The target was a proteinase inhibitor from Mesangiospermae: MALINCAGKASWPELLGVQGEVAEATVERENTGVGAVIVLEGSIVDAQFRCDRVRIWVDESGIVTRVPQIG

The starting antibody Fv, with heavy (HC) and light (LC) chains each numbered sequentially: VH: EVQLVESGGGLVKPGGSLKLSCAASGFTFSDYNMSWVRQTPEKRLEWVAMIRRDGSRQYYPDSVKGRFTISRDNAKNTLYLQMSSLRSEDTAMYYCARLTKDATLDYWGQGTLVTVSA VL: DIQMTQSPASQSASLGESVTITCLASQTINDYLAWYQQKPGKSPQLLIYAADNLADGVPSRFSGSGSGTKFSFKISSLQAEDFVSYYCQQYKEFPFTFGGGTKLEIK

In silico complex, binder last:
Amino acid sequence: MALINCAGKASWPELLGVQGEVAEATVERENTGVGAVIVLEGSIVDAQFRCDRVRIWVDESGIVTRVPQIG
Amino acid sequence: EVQLVESGGGLVKPGGSLKLSCAASGFTFSDYNMSWVRQTPEKRLEWVAMIRRDGSRQYYPDSVKGRFTISRDNAKNTLYLQMSSLRSEDTAMYYCARLTKDATLDYWGQGTLVTVSA
Amino acid sequence: DIQMTQSPASQSASLGESVTITCLASQTINDYLAWYQQKPGKSPQLLIYAADNLADGVPSRFSGSGSGTKFSFKISSLQAEDFVSYYCQQYKEFPFTFGGGTKLEIK
């Protein structure tokens, strides 16, 4: 099984505590090869790894609760 | 070119209601988050509401939460603000504004004036 | 909520001079700071986003700097049309909040 190497910035620790819509914009600007997806904490998501996606986990107020990263 | 045209402002008594509209053209409306921002007679700018591009979430400051409702009709390229329980401190010029893909307010309409007076 | 303290509230200057306007945030906003210009009778226009990026079509005499809690906006070589009002705005989180504004007046 070949290791999948994703291009560009892969993690955004600085986005913790940022509004999800702002984080979405930042992620897509800083890595044009990914799409950001806002996900409410507690949602059930599949376990697939994708190089073209960053899940942005948010609380009920829309504030980022996990470090956004490719996956 | 990008245009945002607000309408529906006017004079209303305290406790009253008013619905503002914002007609959008010159861009794919459904691709953009949208906001209402107001400017008071003292020239302070205050964010009033934001709605996601697909209408799935709305956000409000505490000062208007429960009294104002932002909505959009993407088929008609129109943004709305339903205001109820109006107070004198709601007197302001109300602007429709587009959020960029960088989350800033890059295009603003000309505004519609709301005056709340006894 | 994040409070934005903008200074000065008003500033007099002459054509060709430079001016600097400051915004202080009550907590870090990283670089999520925008600057707007408002001409009399008109709506605000975006000049600068992400603290130091000029919006499309904005003349290079406008510049911004800063990160965290302290931000500056500078106009070099003031022209007649620049004597209007300016506002900063944080967009790190809702509610978005604005500075109180600076009215720039010709001496």
């Amino acid at each position: 099984m070949a290791l999948i190497n994703c291009a560009g910035k892969a993690s955004w620790p600085e986005l913790l505590g940022v509004q999800g819509e702002v984080a979405e914009a930042t992620v897509e600007r800083e890595n044009t090869g990914v799409g950001a997806v806002i996900v409410l904490e507690g949602s059930i998501v599949d376990a697939q790894f994708r190089c073209d996606r960053v899940r942005i986990w948010v609380d009920e107020s829309g504030i980022v609760t996990r470090v956004p990263q490719i996956g | 070119e990008v245009q945002l045209v607000e309408s529906g402002g006017g004079l209303v008594k305290p406790g009253g209601s008013l619905k503002l509209s914002c007609a959008a053209s010159g861009f794919t409306f459904s691709d953009y988050n949208m906001s209402w921002v107001r400017q008071t007679p003292e020239k302070r700018l205050e964010w009033v509401a934001m709605i996601r591009r697909d209408g799935s979430r709305q956000y409000y400051p505490d000062s208007v939460k429960g009294r104002f409702t932002i909505s959009r009709d993407n088929a008609k390229n129109t943004l709305y603000l339903q205001m109820s329980s109006l107070r004198s401190e709601d007197t302001a010029m109300y602007y429709c504004a587009r959020l960029t893909k960088d989350a800033t307010l890059d295009y603003w309409g000309q505004g519609t004036l709301v005056t709340v007076s006894a | 909520d994040i409070q934005m303290t903008q200074s000065p509230a008003s500033q007099s200057a002459s054509l060709g001079e430079s001016v600097t306007i400051t915004c202080l945030a009550s907590q870090t906003i990283n670089d999520y700071l925008a600057w707007y210009q408002q001409k009399p009778g008109k709506s605000p226009q975006l000049l600068i986003y992400a603290a130091d990026n000029l919006a499309d079509g904005v003349p290079s005499r406008f510049s911004g700097s800063g990160s965290g809690t302290k931000f500056s906006f500078k106009i070099s070589s003031l022209q007649a049309e620049d004597f209007v009002s300016y506002y900063c705005q944080q967009y790190k989180e809702f509610p978005f909040t604005f500075g109180g504004g600076t009215k720039l007046e010709i001496k």

Every structure and binding change here came from a computer model, and none was measured.

## Round 1

Relative to the starting design, LC p.Tyr32Phe in CDR-L1 strengthened the predicted interaction, and this became the working design. Tyrosine had packed against target Val18 and Val22 and hydrogen-bonded to Thr26. Phenylalanine kept only the packing, suggesting that the ring mattered more than its hydroxyl on this hydrophobic patch. Nearby, LC Phe96 replaced LC Phe94 against target Gln19.

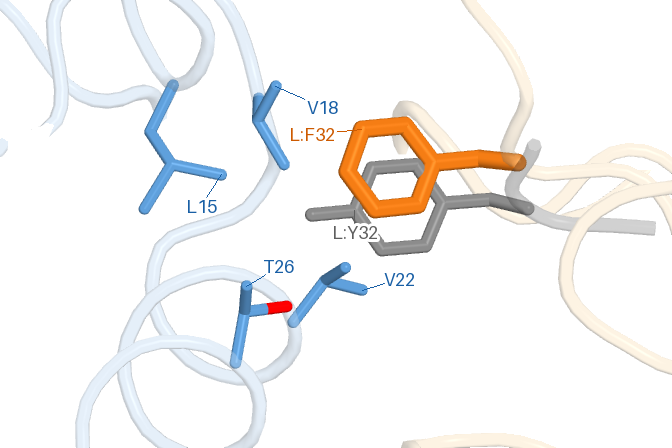
LC p.Tyr32Phe, old side chain gray and new orange, with target Leu15, Val18, Val22 and Thr26 in blue. Only one of the repeated predictions is pictured each time, with dashes for its possible hydrogen bonds; only those that persist from model to model count as bonds in the text.

## Round 2

With HC p.Arg52Lys in CDR-H2, predicted binding went down. Arginine had formed salt bridges with target Glu21 and Glu24, something its broad guanidinium group does well. The lysine variant could not be placed reliably, so what it lost was uncertain.

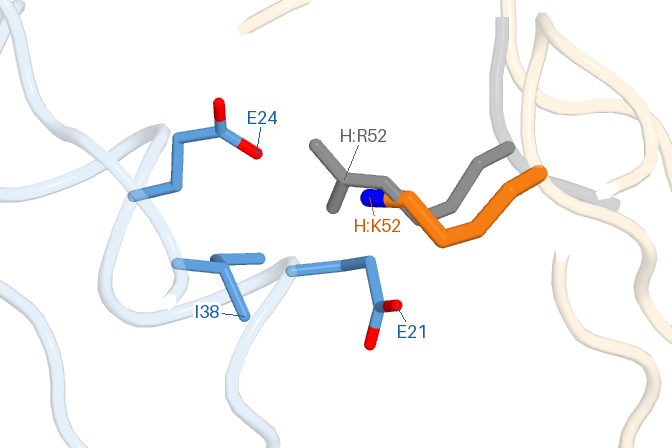
HC p.Arg52Lys with target Glu21, Glu24 and Ile38.

## Round 3

Per the model, HC p.Arg53His with HC p.Arg57Asn probably lowered affinity sharply. These CDR-H2 arginines had supplied, respectively, a salt bridge to target Glu24 and a hydrogen bond to the Glu60 backbone. No trustworthy structure emerged, but stripping two positive charges from an acidic neighborhood was a plausible cause.

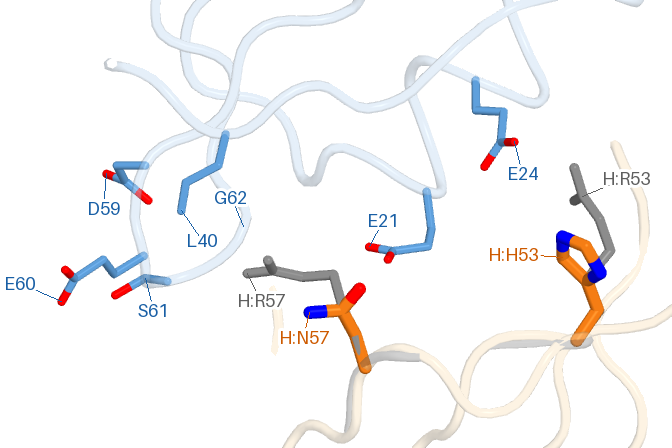
HC p.Arg53His and p.Arg57Asn laid onto the earlier pose, with target Glu21, Glu24 and Glu60.

## Round 4

Introduced together into CDR-L3, LC p.Tyr91Asp and LC p.Lys92Tyr severely impaired modelled binding. LC Tyr91 had rested on target Val22, and LC Lys92 on Val18 while pairing backbones with Gln19. A carboxylate beside valine could be costly, but the pose was uncertain and neither mutation could be singled out.

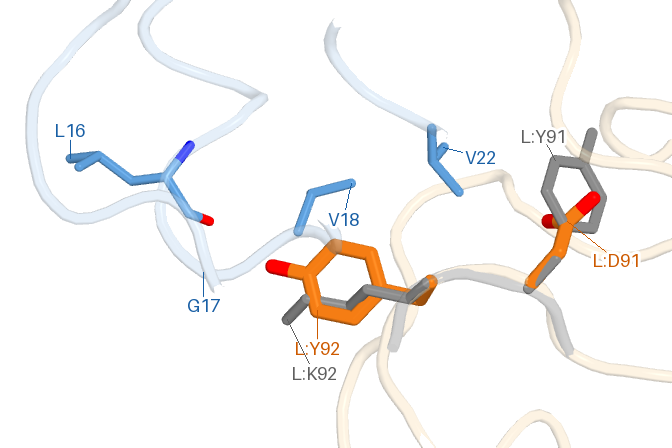
LC p.Tyr91Asp and p.Lys92Tyr laid onto the earlier pose, with target Val18 and Val22.

## Round 5

The HC p.Asp102Ala change in CDR-H3 seemed to do almost nothing to predicted binding, and was not kept. Aspartate had packed against target Arg29 and formed a salt bridge, whereas alanine only grazed it. That ion pair apparently contributed little, perhaps because water competed for both charges.

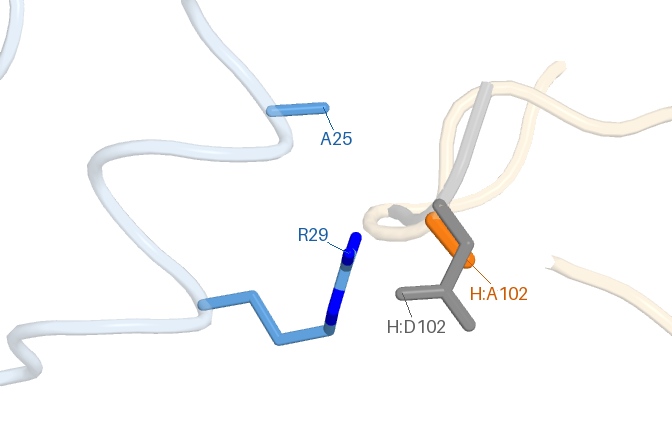
HC p.Asp102Ala with target Ala25 and Arg29.

## Round 6

In terms of predicted binding, HC p.Asp102Gln with LC p.Glu93Lys was an improvement, and both were kept. Glutamine gave up the salt bridge to target Arg29. In CDR-L3, glutamate had only skimmed the target, while lysine laid its long side chain against target Ile63. Given round 5, lysine was the likelier contributor, though it was not tested alone.

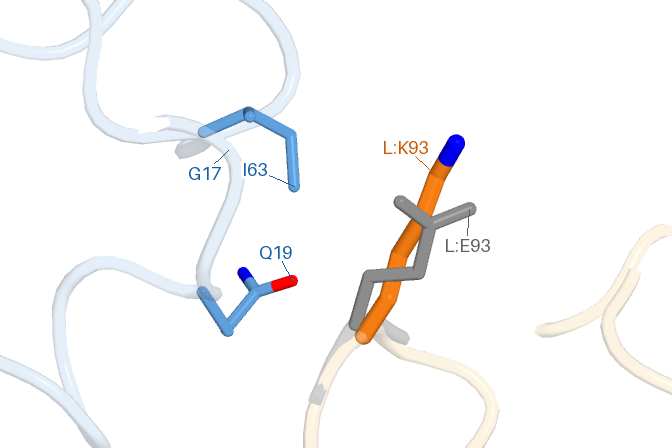
LC p.Glu93Lys with target Gly17, Gln19 and Ile63.

## Round 7

Relative to the working design, LC p.Asn30Phe with LC p.Lys93Leu weakened the modelled interaction. In CDR-L1, phenylalanine exchanged a hydrogen bond to the target's Glu14 backbone for packing on Val18. Leucine kept the contact with target Ile63 and also reached Val18. The extra hydrophobic contact apparently did not repay the lost bond, the lost charge, or both.

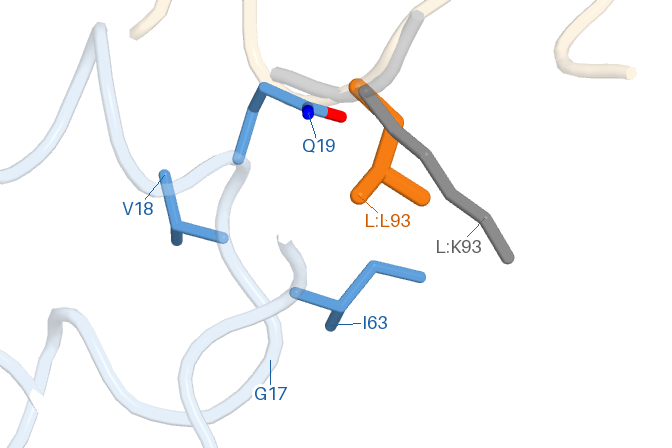
LC p.Lys93Leu with target Val18, Gln19 and Ile63.

## Round 8

With HC p.Arg52Lys and HC p.Ala103Met, predicted binding went up, and both joined the working design. Lysine held target Glu21 but released Glu24 and Ile38. In CDR-H3, methionine extended alanine's contact with target Val22 to include Glu21. Elsewhere, HC Arg53 lost target Glu24, LC Phe96 left Val22, and HC Lys101 gained a salt bridge to Glu28. Since lysine alone had hurt in round 2, methionine's fuller packing may have driven the gain, although the background had also changed.

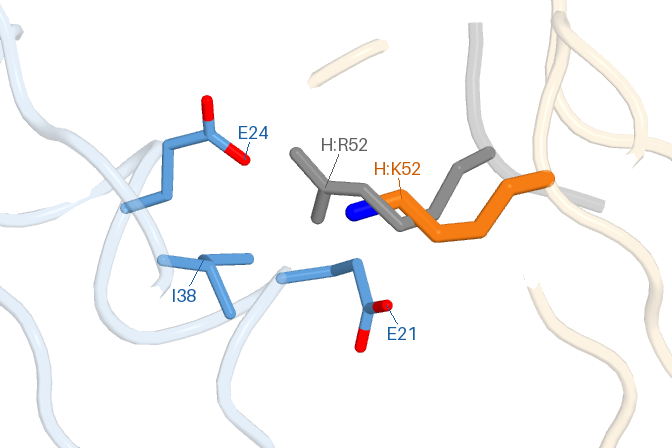
HC p.Arg52Lys with target Glu21, Glu24 and Ile38.

## Round 9

Per the model, HC p.Asn33Asp with LC p.Phe96Glu probably cut affinity substantially. HC Asn33, in CDR-H1, had sat just within reach of target Glu21, and LC Phe96, in CDR-L3, had packed on Gln19. The variant's placement was unreliable, but repulsion from Glu21 and the loss of an aromatic ring were both possible causes.

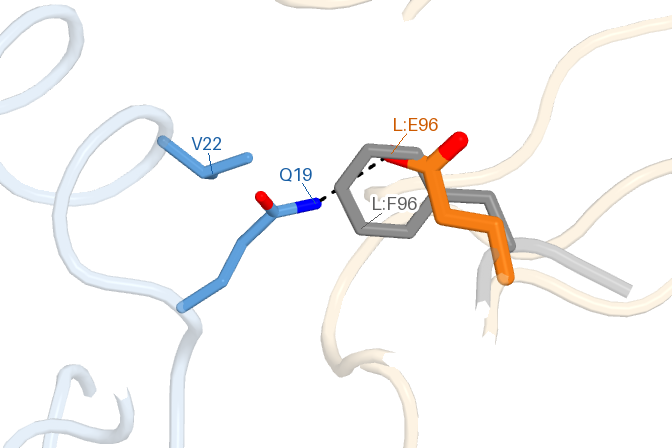
LC p.Phe96Glu with target Gln19 and Val22.

## Round 10

Introduced together, HC p.Gln102Asp and LC p.Lys93Gly impaired predicted binding. Aspartate turned what was now a hydrogen bond to target Arg29 back into a salt bridge. Glycine lost the packing on target Ile63, and LC Tyr91 slipped off Val22. Because HC position 102 had seemed tolerant, the missing lysine was the stronger suspect.

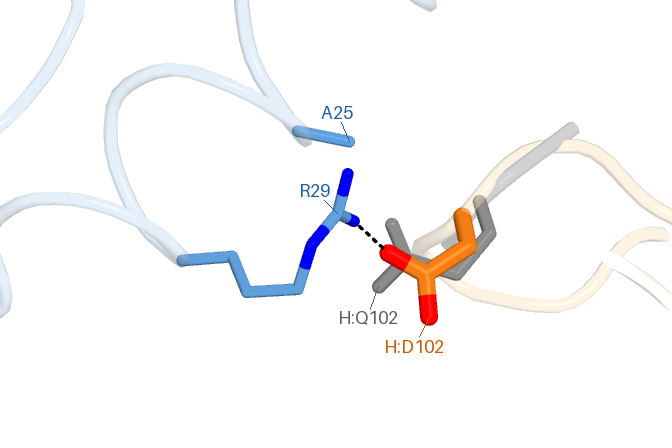
HC p.Gln102Asp with target Ala25 and Arg29.

## Round 11

The HC p.Arg57Ser change seemed to hurt modelled binding. Arginine had hydrogen-bonded to the target's Glu60 backbone, while serine, probably too short, made no lasting contact. The interface also shifted, with HC Lys52 moving from target Glu21 to Glu24 and HC Lys101 losing Glu28. This lone mutation suggested that the arginine helped anchor CDR-H2.

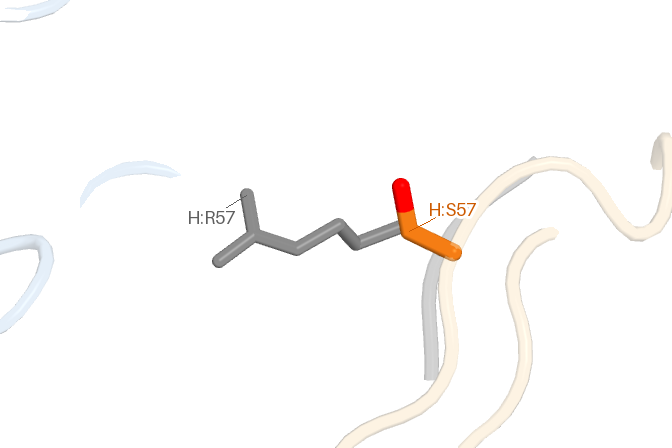
HC p.Arg57Ser, with the old binder laid onto the new pose and no target residue close enough to draw.

## Round 12

In terms of predicted binding, HC p.Lys52Arg with LC p.Tyr91Ile was a step backward. Arginine kept target Glu21 and regained Glu24, though HC Lys101 lost Glu28. Isoleucine scarcely reached target Val22, where tyrosine had packed, and losing that ring may have outweighed anything arginine offered.

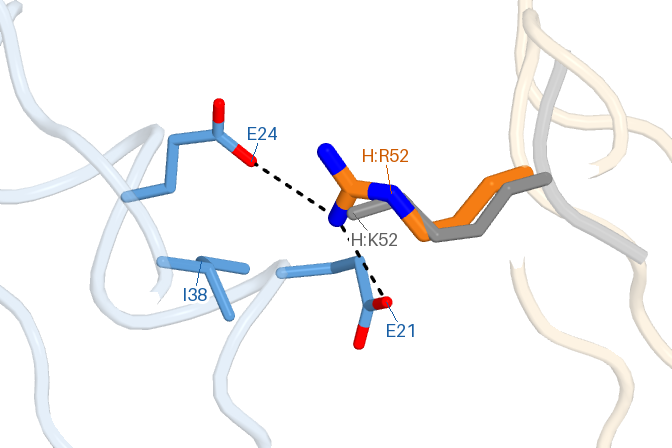
HC p.Lys52Arg with target Glu21, Glu24 and Ile38.

## Round 13

Relative to the working design, HC p.Arg57Val with LC p.Asn30Phe made the predicted interaction much weaker. Valine lost the bond to the target's Glu60 backbone. Phenylalanine packed on target Glu14 and Val18 but could not hydrogen-bond as asparagine had, and LC Tyr91 left Val22. Two backbone anchors disappeared together, which may explain the size of the drop.

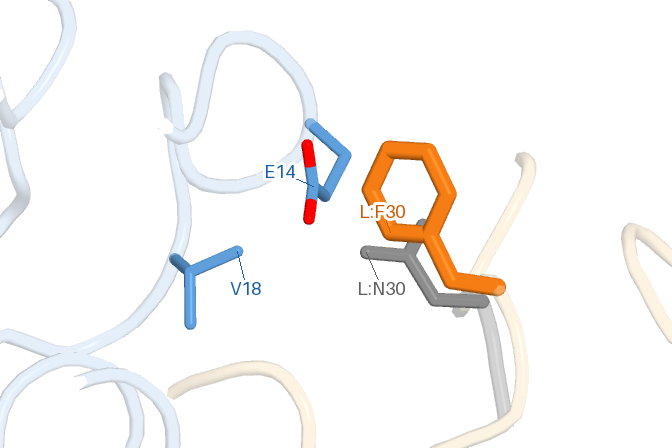
LC p.Asn30Phe with target Glu14 and Val18.

## Round 14

With HC p.Tyr59Gln and LC p.Asn30Arg, computed binding fell steeply. The CDR-H2 tyrosine had both packed on and hydrogen-bonded to target Glu21, which glutamine merely brushed. HC Arg57 abandoned target Glu60 for Glu21, while HC Lys52 switched to Glu24. Since the new LC arginine preserved the bond to the target's Glu14 backbone, the missing tyrosine looked the likelier cause.

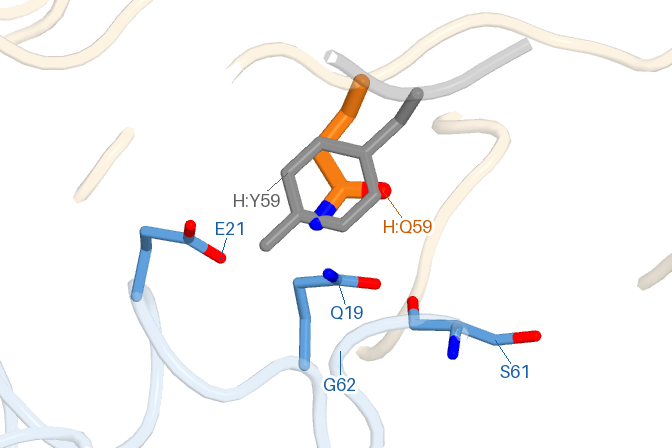
HC p.Tyr59Gln with target Gln19, Glu21, Ser61 and Gly62.

## Round 15

Per the model, HC p.Thr100Ser, HC p.Gln102Asp and HC p.Thr104Val together probably boosted affinity, and all were carried forward. Aspartate restored the salt bridge to target Arg29, but the other two CDR-H3 positions made no persistent contact before or after. HC Lys101 lost target Glu28, and LC Tyr91 lost Val22. The contacts did not explain this gain.

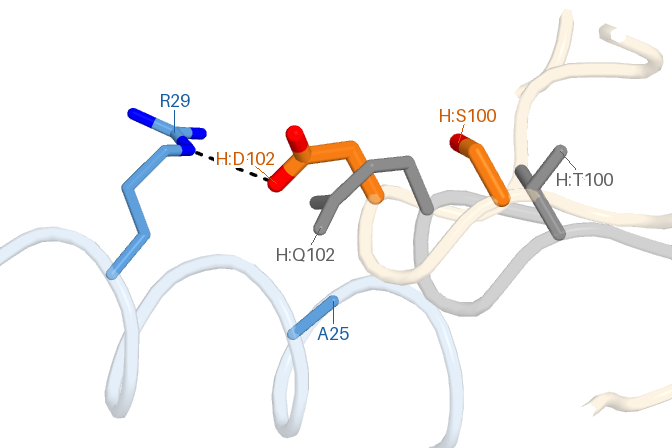
HC p.Thr100Ser and p.Gln102Asp with target Ala25 and Arg29.

## Round 16

Introduced together, HC p.Arg53Lys and LC p.Lys92Tyr improved predicted binding, and both were kept. Neither residue at HC position 53 engaged the target steadily. Tyrosine retained the packing on target Val18 and the backbone pairing with Gln19, and added packing on Gly17 and a hydrogen bond to the Leu16 backbone. That fit along the target loop probably helped, and it cast suspicion for round 4 on LC p.Tyr91Asp.

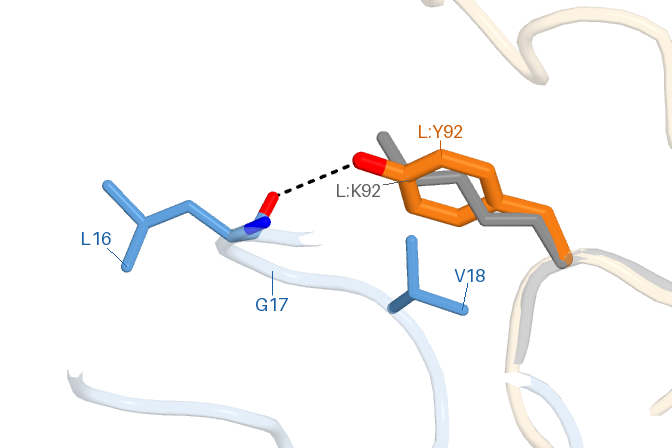
LC p.Lys92Tyr with target Leu16, Gly17 and Val18.

## Round 17

The combination of HC p.Arg57Phe, HC p.Tyr59Thr and LC p.Tyr92Trp seemed to hurt predicted binding badly. It replaced three side chains that had hydrogen-bonded to the target, at Glu60, Glu21 and Leu16 respectively. Without a dependable structure, the blame could not be divided.

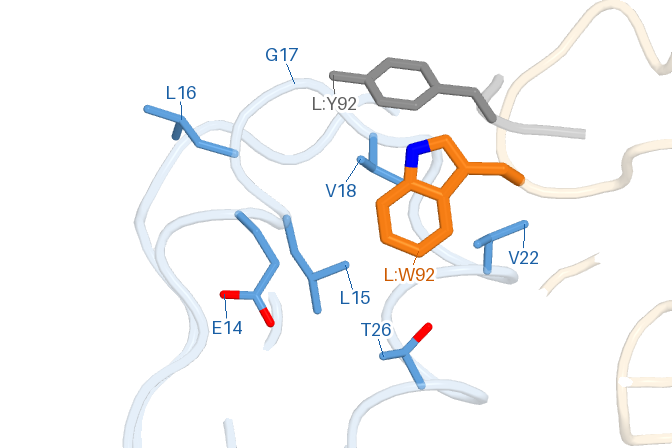
LC p.Tyr92Trp with target Leu16, Gly17 and Val18.

## Round 18

In terms of modelled binding, LC p.Phe32Arg with LC p.Tyr92Val was a setback. Arginine kept target Val22 and hydrogen-bonded to Thr26, but lost Leu15 and Val18 and brought positive charge near Arg29. Valine kept target Val18 and the Gln19 backbone pairing but lost Leu16 and Gly17. Reduced coverage and repulsion could both have contributed.

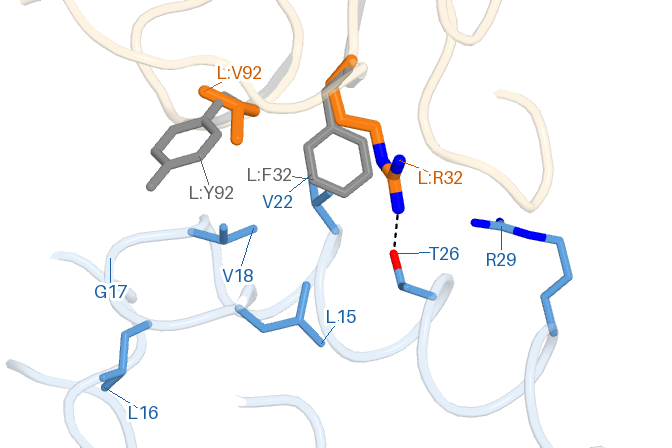
LC p.Phe32Arg and p.Tyr92Val with target Leu15, Leu16, Val18, Val22 and Arg29.

## What the predictions favored

The best design came from round 16, with a confidently modelled interface and far stronger predicted binding than the start: VH: EVQLVESGGGLVKPGGSLKLSCAASGFTFSDYNMSWVRQTPEKRLEWVAMIKKDGSRQYYPDSVKGRFTISRDNAKNTLYLQMSSLRSEDTAMYYCARLSKDMVLDYWGQGTLVTVSA VL: DIQMTQSPASQSASLGESVTITCLASQTINDFLAWYQQKPGKSPQLLIYAADNLADGVPSRFSGSGSGTKFSFKISSLQAEDFVSYYCQQYYKFPFTFGGGTKLEIK

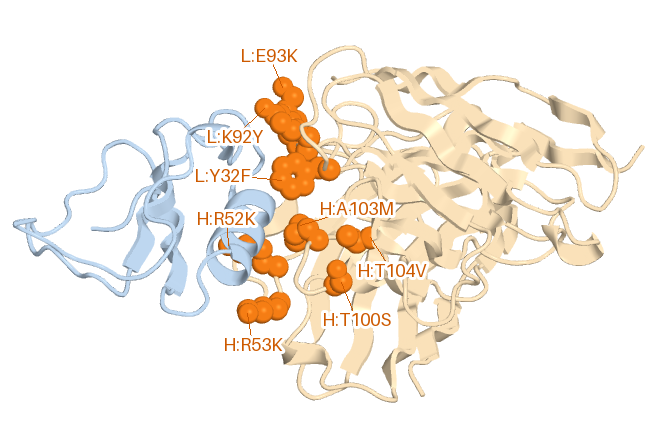
The final complex, target pale blue and binder pale orange, with side chains that differ from the start as orange spheres.

On the light chain, the predictions favored aromatic cover for the target's hydrophobic patch: LC Phe32 over Leu15, Val18 and Val22, and LC Tyr92 along the Leu16 to Gln19 loop. They also favored the long LC Lys93 against target Ile63, and a hydrogen-bond donor such as LC Asn30 at the Glu14 backbone. LC Phe94 held target Gln19.

On the heavy chain, they favored positive charge at position 52 and Tyr59's ring and hydroxyl around target Glu21, with the long HC Arg57 reaching the Glu60 backbone. The flexible, hydrophobic HC Met103 covered target Glu21 and Val22, while the salt bridge from HC Asp102 to target Arg29 appeared optional.

The things to avoid, inferred mostly from combined mutations, were acidic side chains near target Glu21 or Val22, positive charge at LC position 32, smaller replacements for the interface aromatics, and trading hydrogen bonds to the target's backbone for hydrophobic bulk.